A binder for the bacterial ferrous iron transporter FeoA-like domain-containing protein faced a chemically mixed site. Its strands and loops set hydrophobic side chains beside serines, asparagines and arginines, and any polar group buried there would need a partner to replace water.

Target sequence: MSNKVLSSLNVGQLAVISQINASNQKKIKLLGLGINTGASISILRNRSGDMVIAMGNARISLGKTLATLIEVKEL

Starting nanobody (VHH) sequence: EVQLVESGGGVVQPGGSLRLSCAASGFTFSTAILYWYRQAAGIERELIASITDEEDKYYVDSVKGRFTISRDNSENTMYLQMNSLRAEDTGLYYCTAAEWVRVGGGRFGFAKYWGQGTLVTVSS

All structures and binding outcomes here were computed predictions, and none came from an experiment. Residues were numbered sequentially along each chain, not by an antibody scheme. Each trial was compared with the parent sequence, the best design up to that point.

## Trial 1: Y35W/Y58Q

Under Y35W/Y58Q, predicted affinity for the target went down sharply. In the parent sequence, Tyr35 of CDR1 lay against target Gly12 and hydrogen-bonded to its backbone, while Tyr58 of CDR2 covered target Asn10 and Val11. The variant could not be placed reliably, so neither edit could be blamed individually.

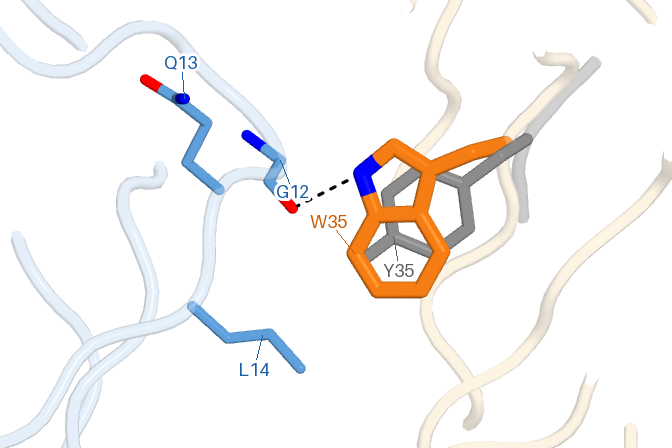
Y35W is shown near target Gly12, Gln13 and Leu14, with the old side chain gray, the new one orange and target residues blue. In every panel, a dashed line is a polar contact in that particular model; the discussion ignores those that don't recur across predictions.

## Trial 2: K57T/F108W

K57T/F108W made the nanobody bind far better in the prediction, and both edits were carried forward. CDR2 position 57 only grazed target Val11 before and after. In CDR3, Trp108 kept the phenylalanine's backbone hydrogen bond to target Ser40 and its contact with Gly56. The larger ring may have buried more surface, but the contacts did not explain the gain or single out either edit.

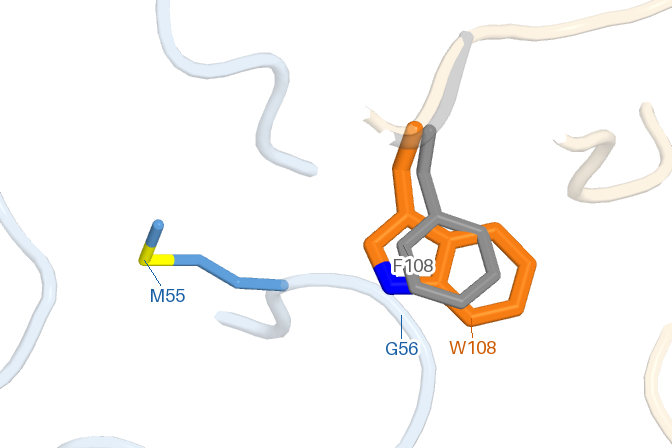
F108W is shown beside target Met55 and Gly56.

## Trial 3: E54L

According to the structural model, E54L increased binding, and it joined the parent sequence. In CDR2, Glu54 had formed salt bridges with target Arg45 and Arg59, whereas leucine nestled against target Leu44, Arg45 and Val52. Binder Thr52 gained a hydrogen bond to the target Leu44 backbone, and binder Asp56 gained contact with target Val11 and a salt bridge to Arg47. Nonpolar packing apparently seated the loop better.

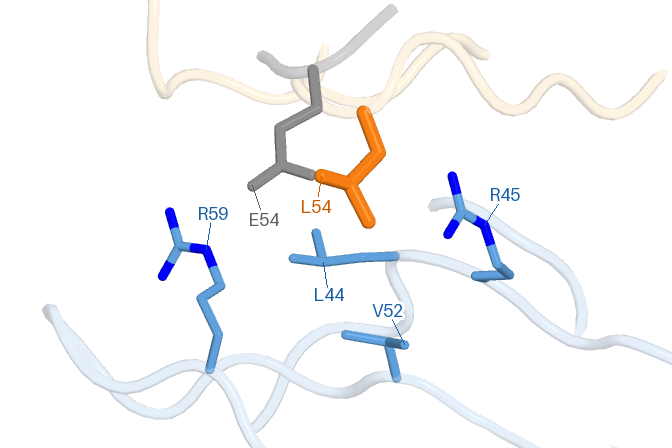
E54L is shown among target Leu44, Arg45, Val52 and Arg59.

## Trial 4: Y35S

Under Y35S, computed affinity moved steeply downward. Serine, presumably too short to reach target Gly12, made no lasting contact in place of the tyrosine's packing and hydrogen bond. Binder Ser50 and Thr52 also lost their hydrogen bonds to the target backbone.

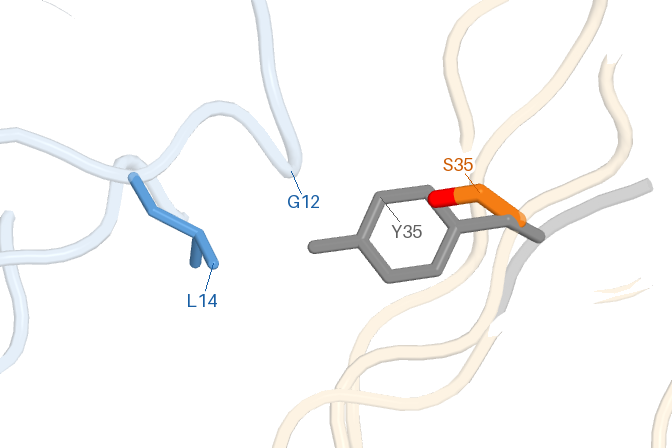
Y35S is shown with target Gly12 and Leu14.

## Trial 5: T52Y

T52Y greatly weakened predicted affinity. The CDR2 tyrosine hydrogen-bonded to target Ser42 and spread over Ile43, Leu44 and Ala54, but the threonine's bond to the Leu44 backbone disappeared. Binder Asp56 also lost its salt bridge to target Arg47, suggesting that the ring displaced its own loop.

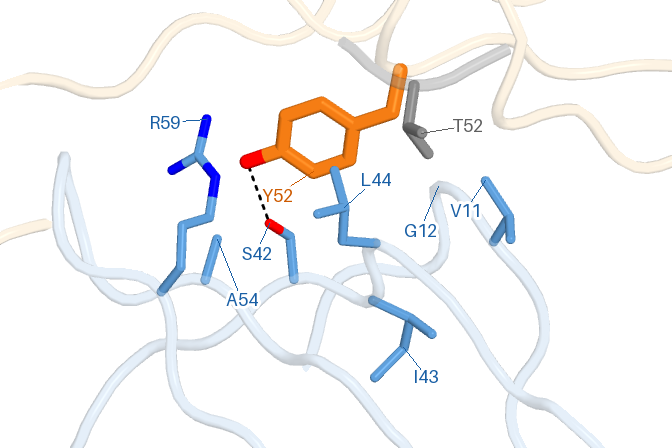
T52Y is shown with target residues including Ser42, Ile43, Leu44 and Ala54.

## Trial 6: D56V

Under D56V, modelled affinity fell sharply. Valine kept this CDR2 position against target Val11 but could not replace the aspartate's salt bridges to Arg45 and Arg47, which probably accounted for the drop. A new hydrogen bond from binder Tyr58 to target Asn10 did not compensate.

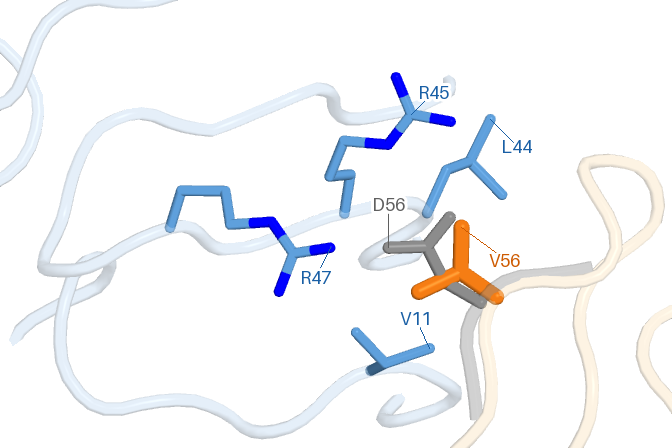
D56V is shown near target Val11, Leu44, Arg45 and Arg47.

## Trial 7: T52V/W100Q

T52V/W100Q was predicted to make the nanobody bind far worse. The new valine touched target Val11 and Leu44 without the threonine's hydrogen bond. In CDR3, Trp100 had covered target Ser40, Ile41, Ala54, Met55 and Gly56, while glutamine reached only Gly56, bonding to its backbone. Either loss could have contributed.

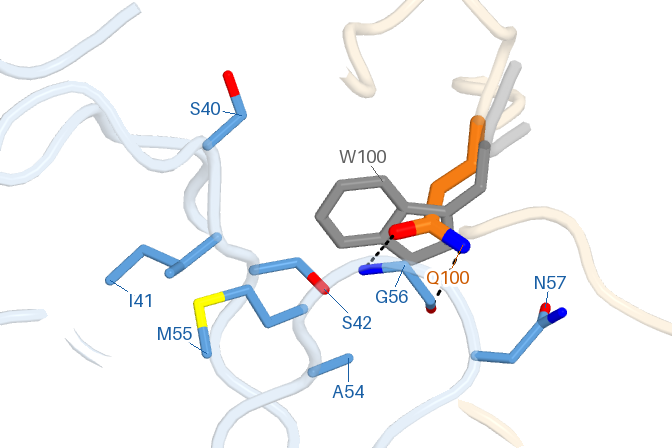
W100Q is shown with target Ser40 to Ser42 and Ala54 to Asn57.

## Trial 8: T57V/W108V

In the structural model, T57V/W108V decreased binding. Binder position 57 still only brushed target Val11. Binder Val108 gave up the tryptophan's packing against target Gly56 and Asn57 and its backbone hydrogen bond to Ser40. That was the likelier cause, although the edits were not separated.

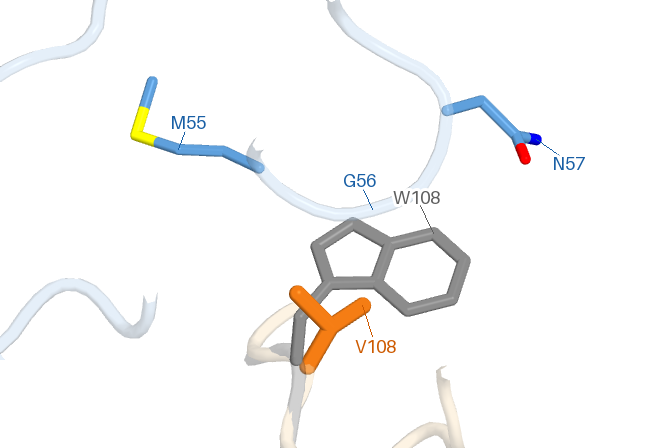
W108V is shown beside target Met55, Gly56 and Asn57.

## Trial 9: I33F

Under I33F, the binder's expected affinity moved far downward. Ile33 of CDR1 had spanned target Gly12 and Leu44, whereas phenylalanine met Ser42 and Leu44. Binder Thr52, Leu54 and Asp56 all lost contacts, as though the ring had pushed CDR2 out of place.

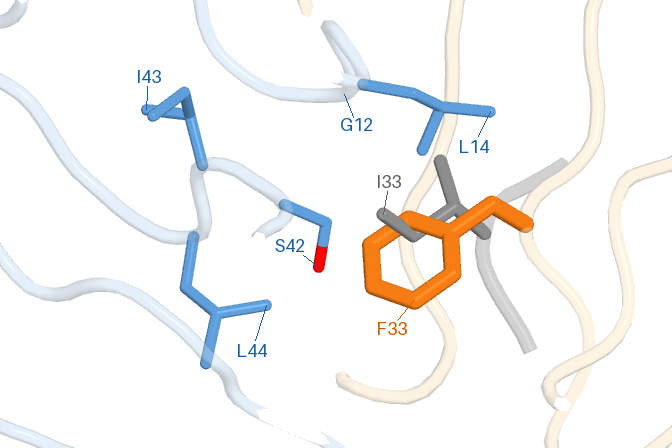
I33F is shown with target Gly12, Leu14 and Ser42 to Leu44.

## Trial 10: L54V

L54V severely weakened computed affinity. The leucine's packing against target Leu44, Arg45 and Val52 vanished, and binder Thr52 and Asp56 lost contacts too. Hydrophobicity alone seemed insufficient without leucine's longer reach.

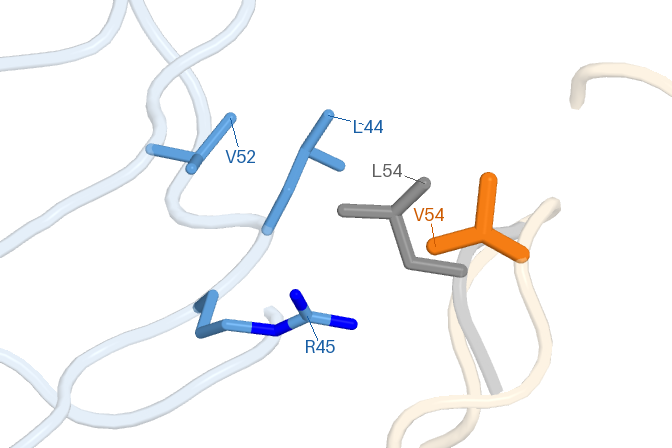
L54V is shown near target Leu44, Arg45 and Val52.

## Trial 11: T31D/G109Y

Under T31D/G109Y, predicted affinity went down. Asp31 of CDR1, like the threonine, scarcely met target Arg59, and Tyr109 of CDR3 lost the glycine's glancing contact with target Ser40. Other binder residues gained and lost packing around target Val11 and Leu14, leaving no clear cause.

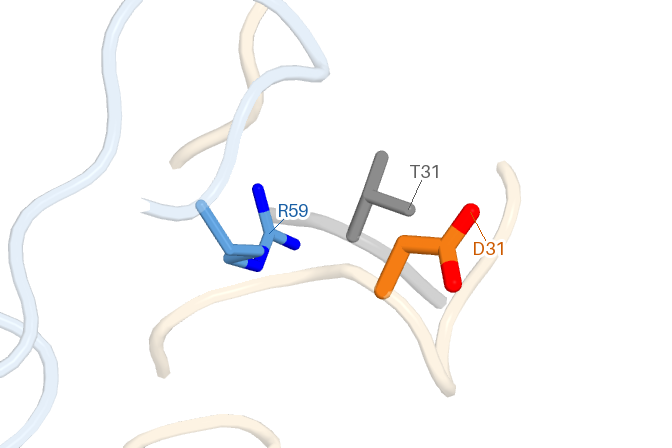
T31D is shown with target Arg59.

## Trial 12: S50T/Y58F

S50T/Y58F made the modelled nanobody bind worse. In CDR2, Ser50 had hydrogen-bonded to the target Val11 backbone, while threonine rested against target Gly12 instead. Binder Phe58 kept the tyrosine's contact with target Asn10 but lost Val11. This trial alone could not apportion the cost.

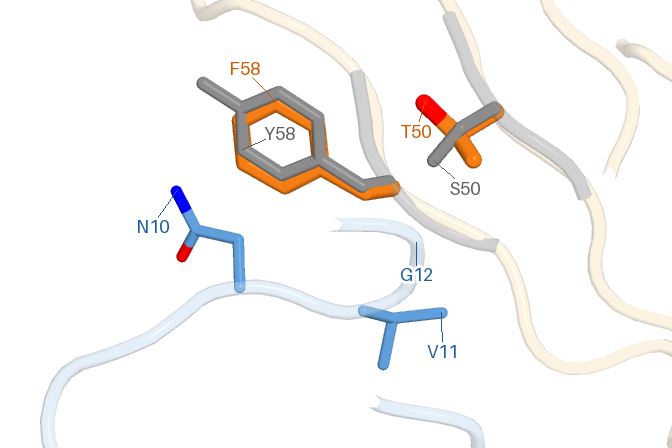
S50T and Y58F are shown with target Asn10, Val11 and Gly12.

## Trial 13: S50T

According to the model, S50T alone decreased binding. The hydrogen bond to target Val11 again gave way to contact with Gly12, and binder Tyr58 slipped off target Val11 even though unedited. Threonine retained a hydroxyl, so its extra methyl probably disturbed the geometry.

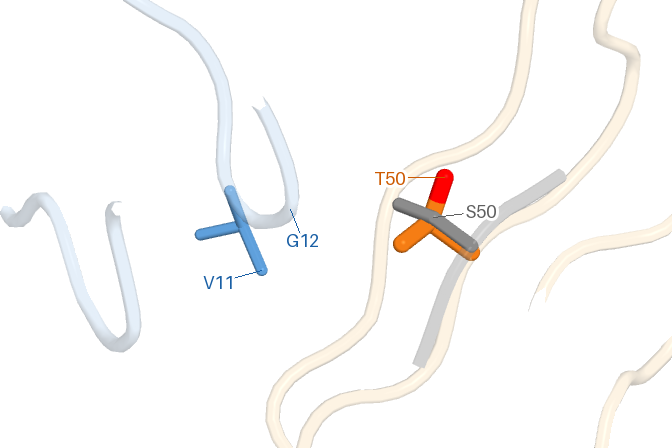
S50T is shown beside target Val11 and Gly12.

## Trial 14: K112V

Under K112V, predicted affinity hardly moved, and the edit was not kept. The CDR3 lysine had no persistent target contact, and valine merely skimmed target Leu14, consistent with a peripheral position. Binder Arg107 gained a hydrogen bond to the target Gly38 backbone without evident benefit.

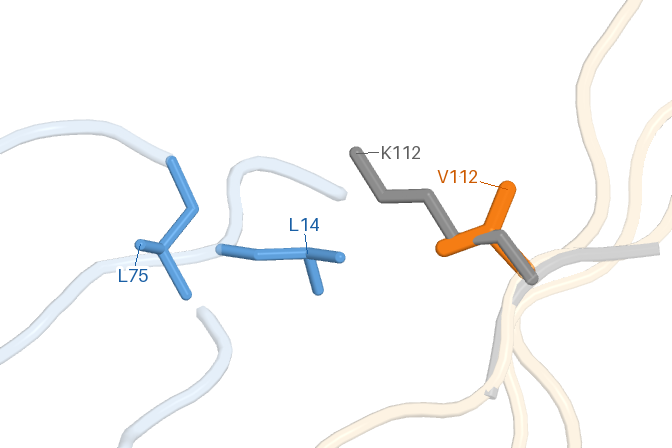
K112V is shown near target Leu14 and Leu75.

## Trial 15: I33Y

I33Y weakened modelled affinity. Tyrosine left target Gly12, lay across Leu14, Ser42 and Leu44, and hydrogen-bonded to Ser42. That bond may have made it less costly than phenylalanine, but binder Thr52 and Asp56 again lost contacts.

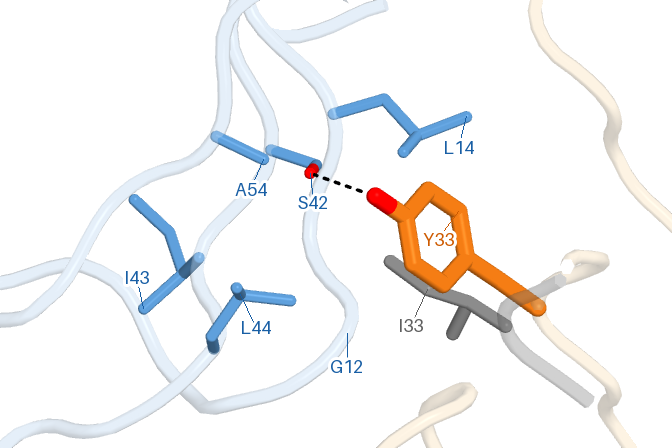
I33Y is shown with target residues including Gly12, Leu14, Ser42 and Leu44.

## Trial 16: Y58L

Under Y58L, computed affinity dropped steeply. Leucine reached target Asn10 but not Val11, and binder Asp56 lost its salt bridge to target Arg47. A flat aromatic ring probably suited this target loop better than a branched chain.

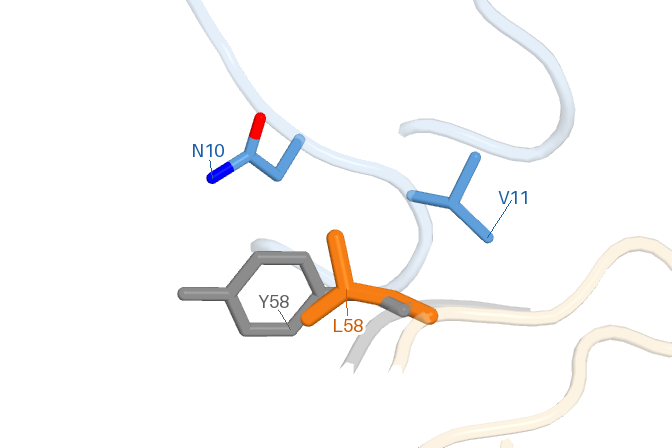
Y58L is shown beside target Asn10 and Val11.

## Trial 17: F110L

F110L made the nanobody bind better in the prediction and was carried forward. Phe110 of CDR3 had touched target Leu14, Ile41, Ser42 and Leu75, while leucine kept only Leu14. Binder Trp100 gained a hydrogen bond to target Ser42, although binder Trp108 lost its backbone bond to target Ser40. The smaller side chain may have given Trp100 room to settle.

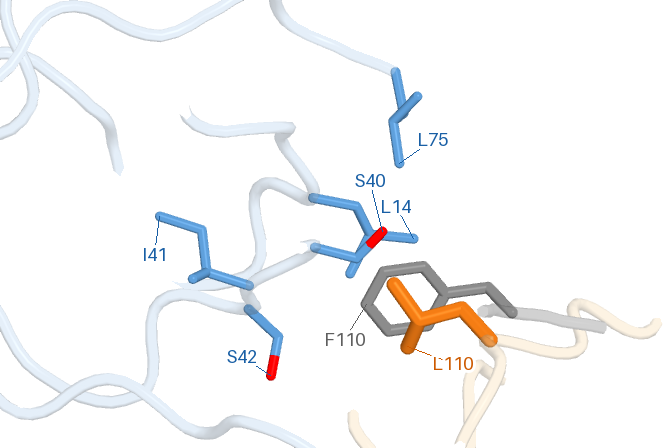
F110L is shown with target Leu14, Ser40 to Ser42 and Leu75.

## Trial 18: T52V

According to the structural model, T52V greatly decreased binding. Valine met target Val11 and Leu44 but could not hydrogen-bond to the Leu44 backbone. Binder Ile33 and Leu54 came off target Leu44, and binder Asp53 lost its salt bridge to target Arg59. Because valine closely resembles threonine in shape, the missing hydroxyl was the likely cause.

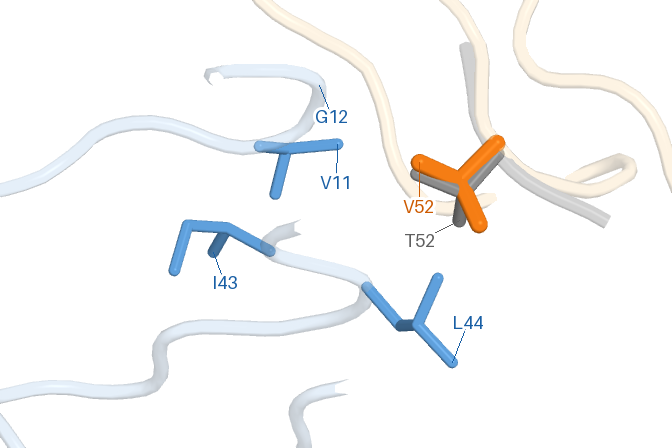
T52V is shown near target Val11, Gly12, Ile43 and Leu44.

## The resulting design

The best design carried E54L/K57T/F108W/F110L and was predicted to bind far better than the starting nanobody, with a confidently modelled interface.

Final sequence: EVQLVESGGGVVQPGGSLRLSCAASGFTFSTAILYWYRQAAGIERELIASITDLEDTYYVDSVKGRFTISRDNSENTMYLQMNSLRAEDTGLYYCTAAEWVRVGGGRWGLAKYWGQGTLVTVSS

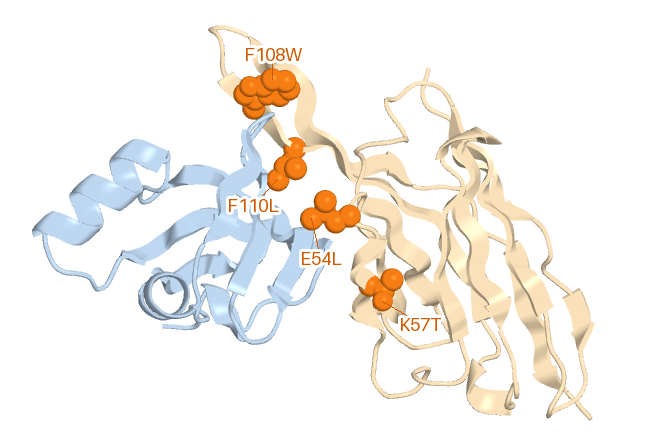
The whole final complex is shown with the target pale blue, the binder pale orange and the side chains that differ from the start as orange spheres.

## What this target wanted from a binder

The predictions favored precisely placed hydroxyls facing the target backbone: binder Tyr35 to target Gly12, Ser50 to Val11, and Thr52 to Leu44. Around target Leu44, they favored aliphatic side chains of suitable reach, binder Ile33 and Leu54. Acidic binder residues met the target's arginines, Asp56 pairing with Arg45 and Arg47, and the unvaried Asp53 with Arg59.

Binder Tyr58 covered target Asn10 and Val11. In CDR3, the preferred arrangement set Leu110 against target Leu14 and both Trp100 and Trp108 around target Gly56, though those tryptophan positions were varied only in paired edits.

On the binder, the predictions argued against aromatic rings at 33 or 52, short side chains at 35 or 54, threonine at 50, leucine at 58, and removing the hydroxyl at 52 or the charge at 56. Extra contacts from a larger side chain did not pay when its neighbors lost theirs.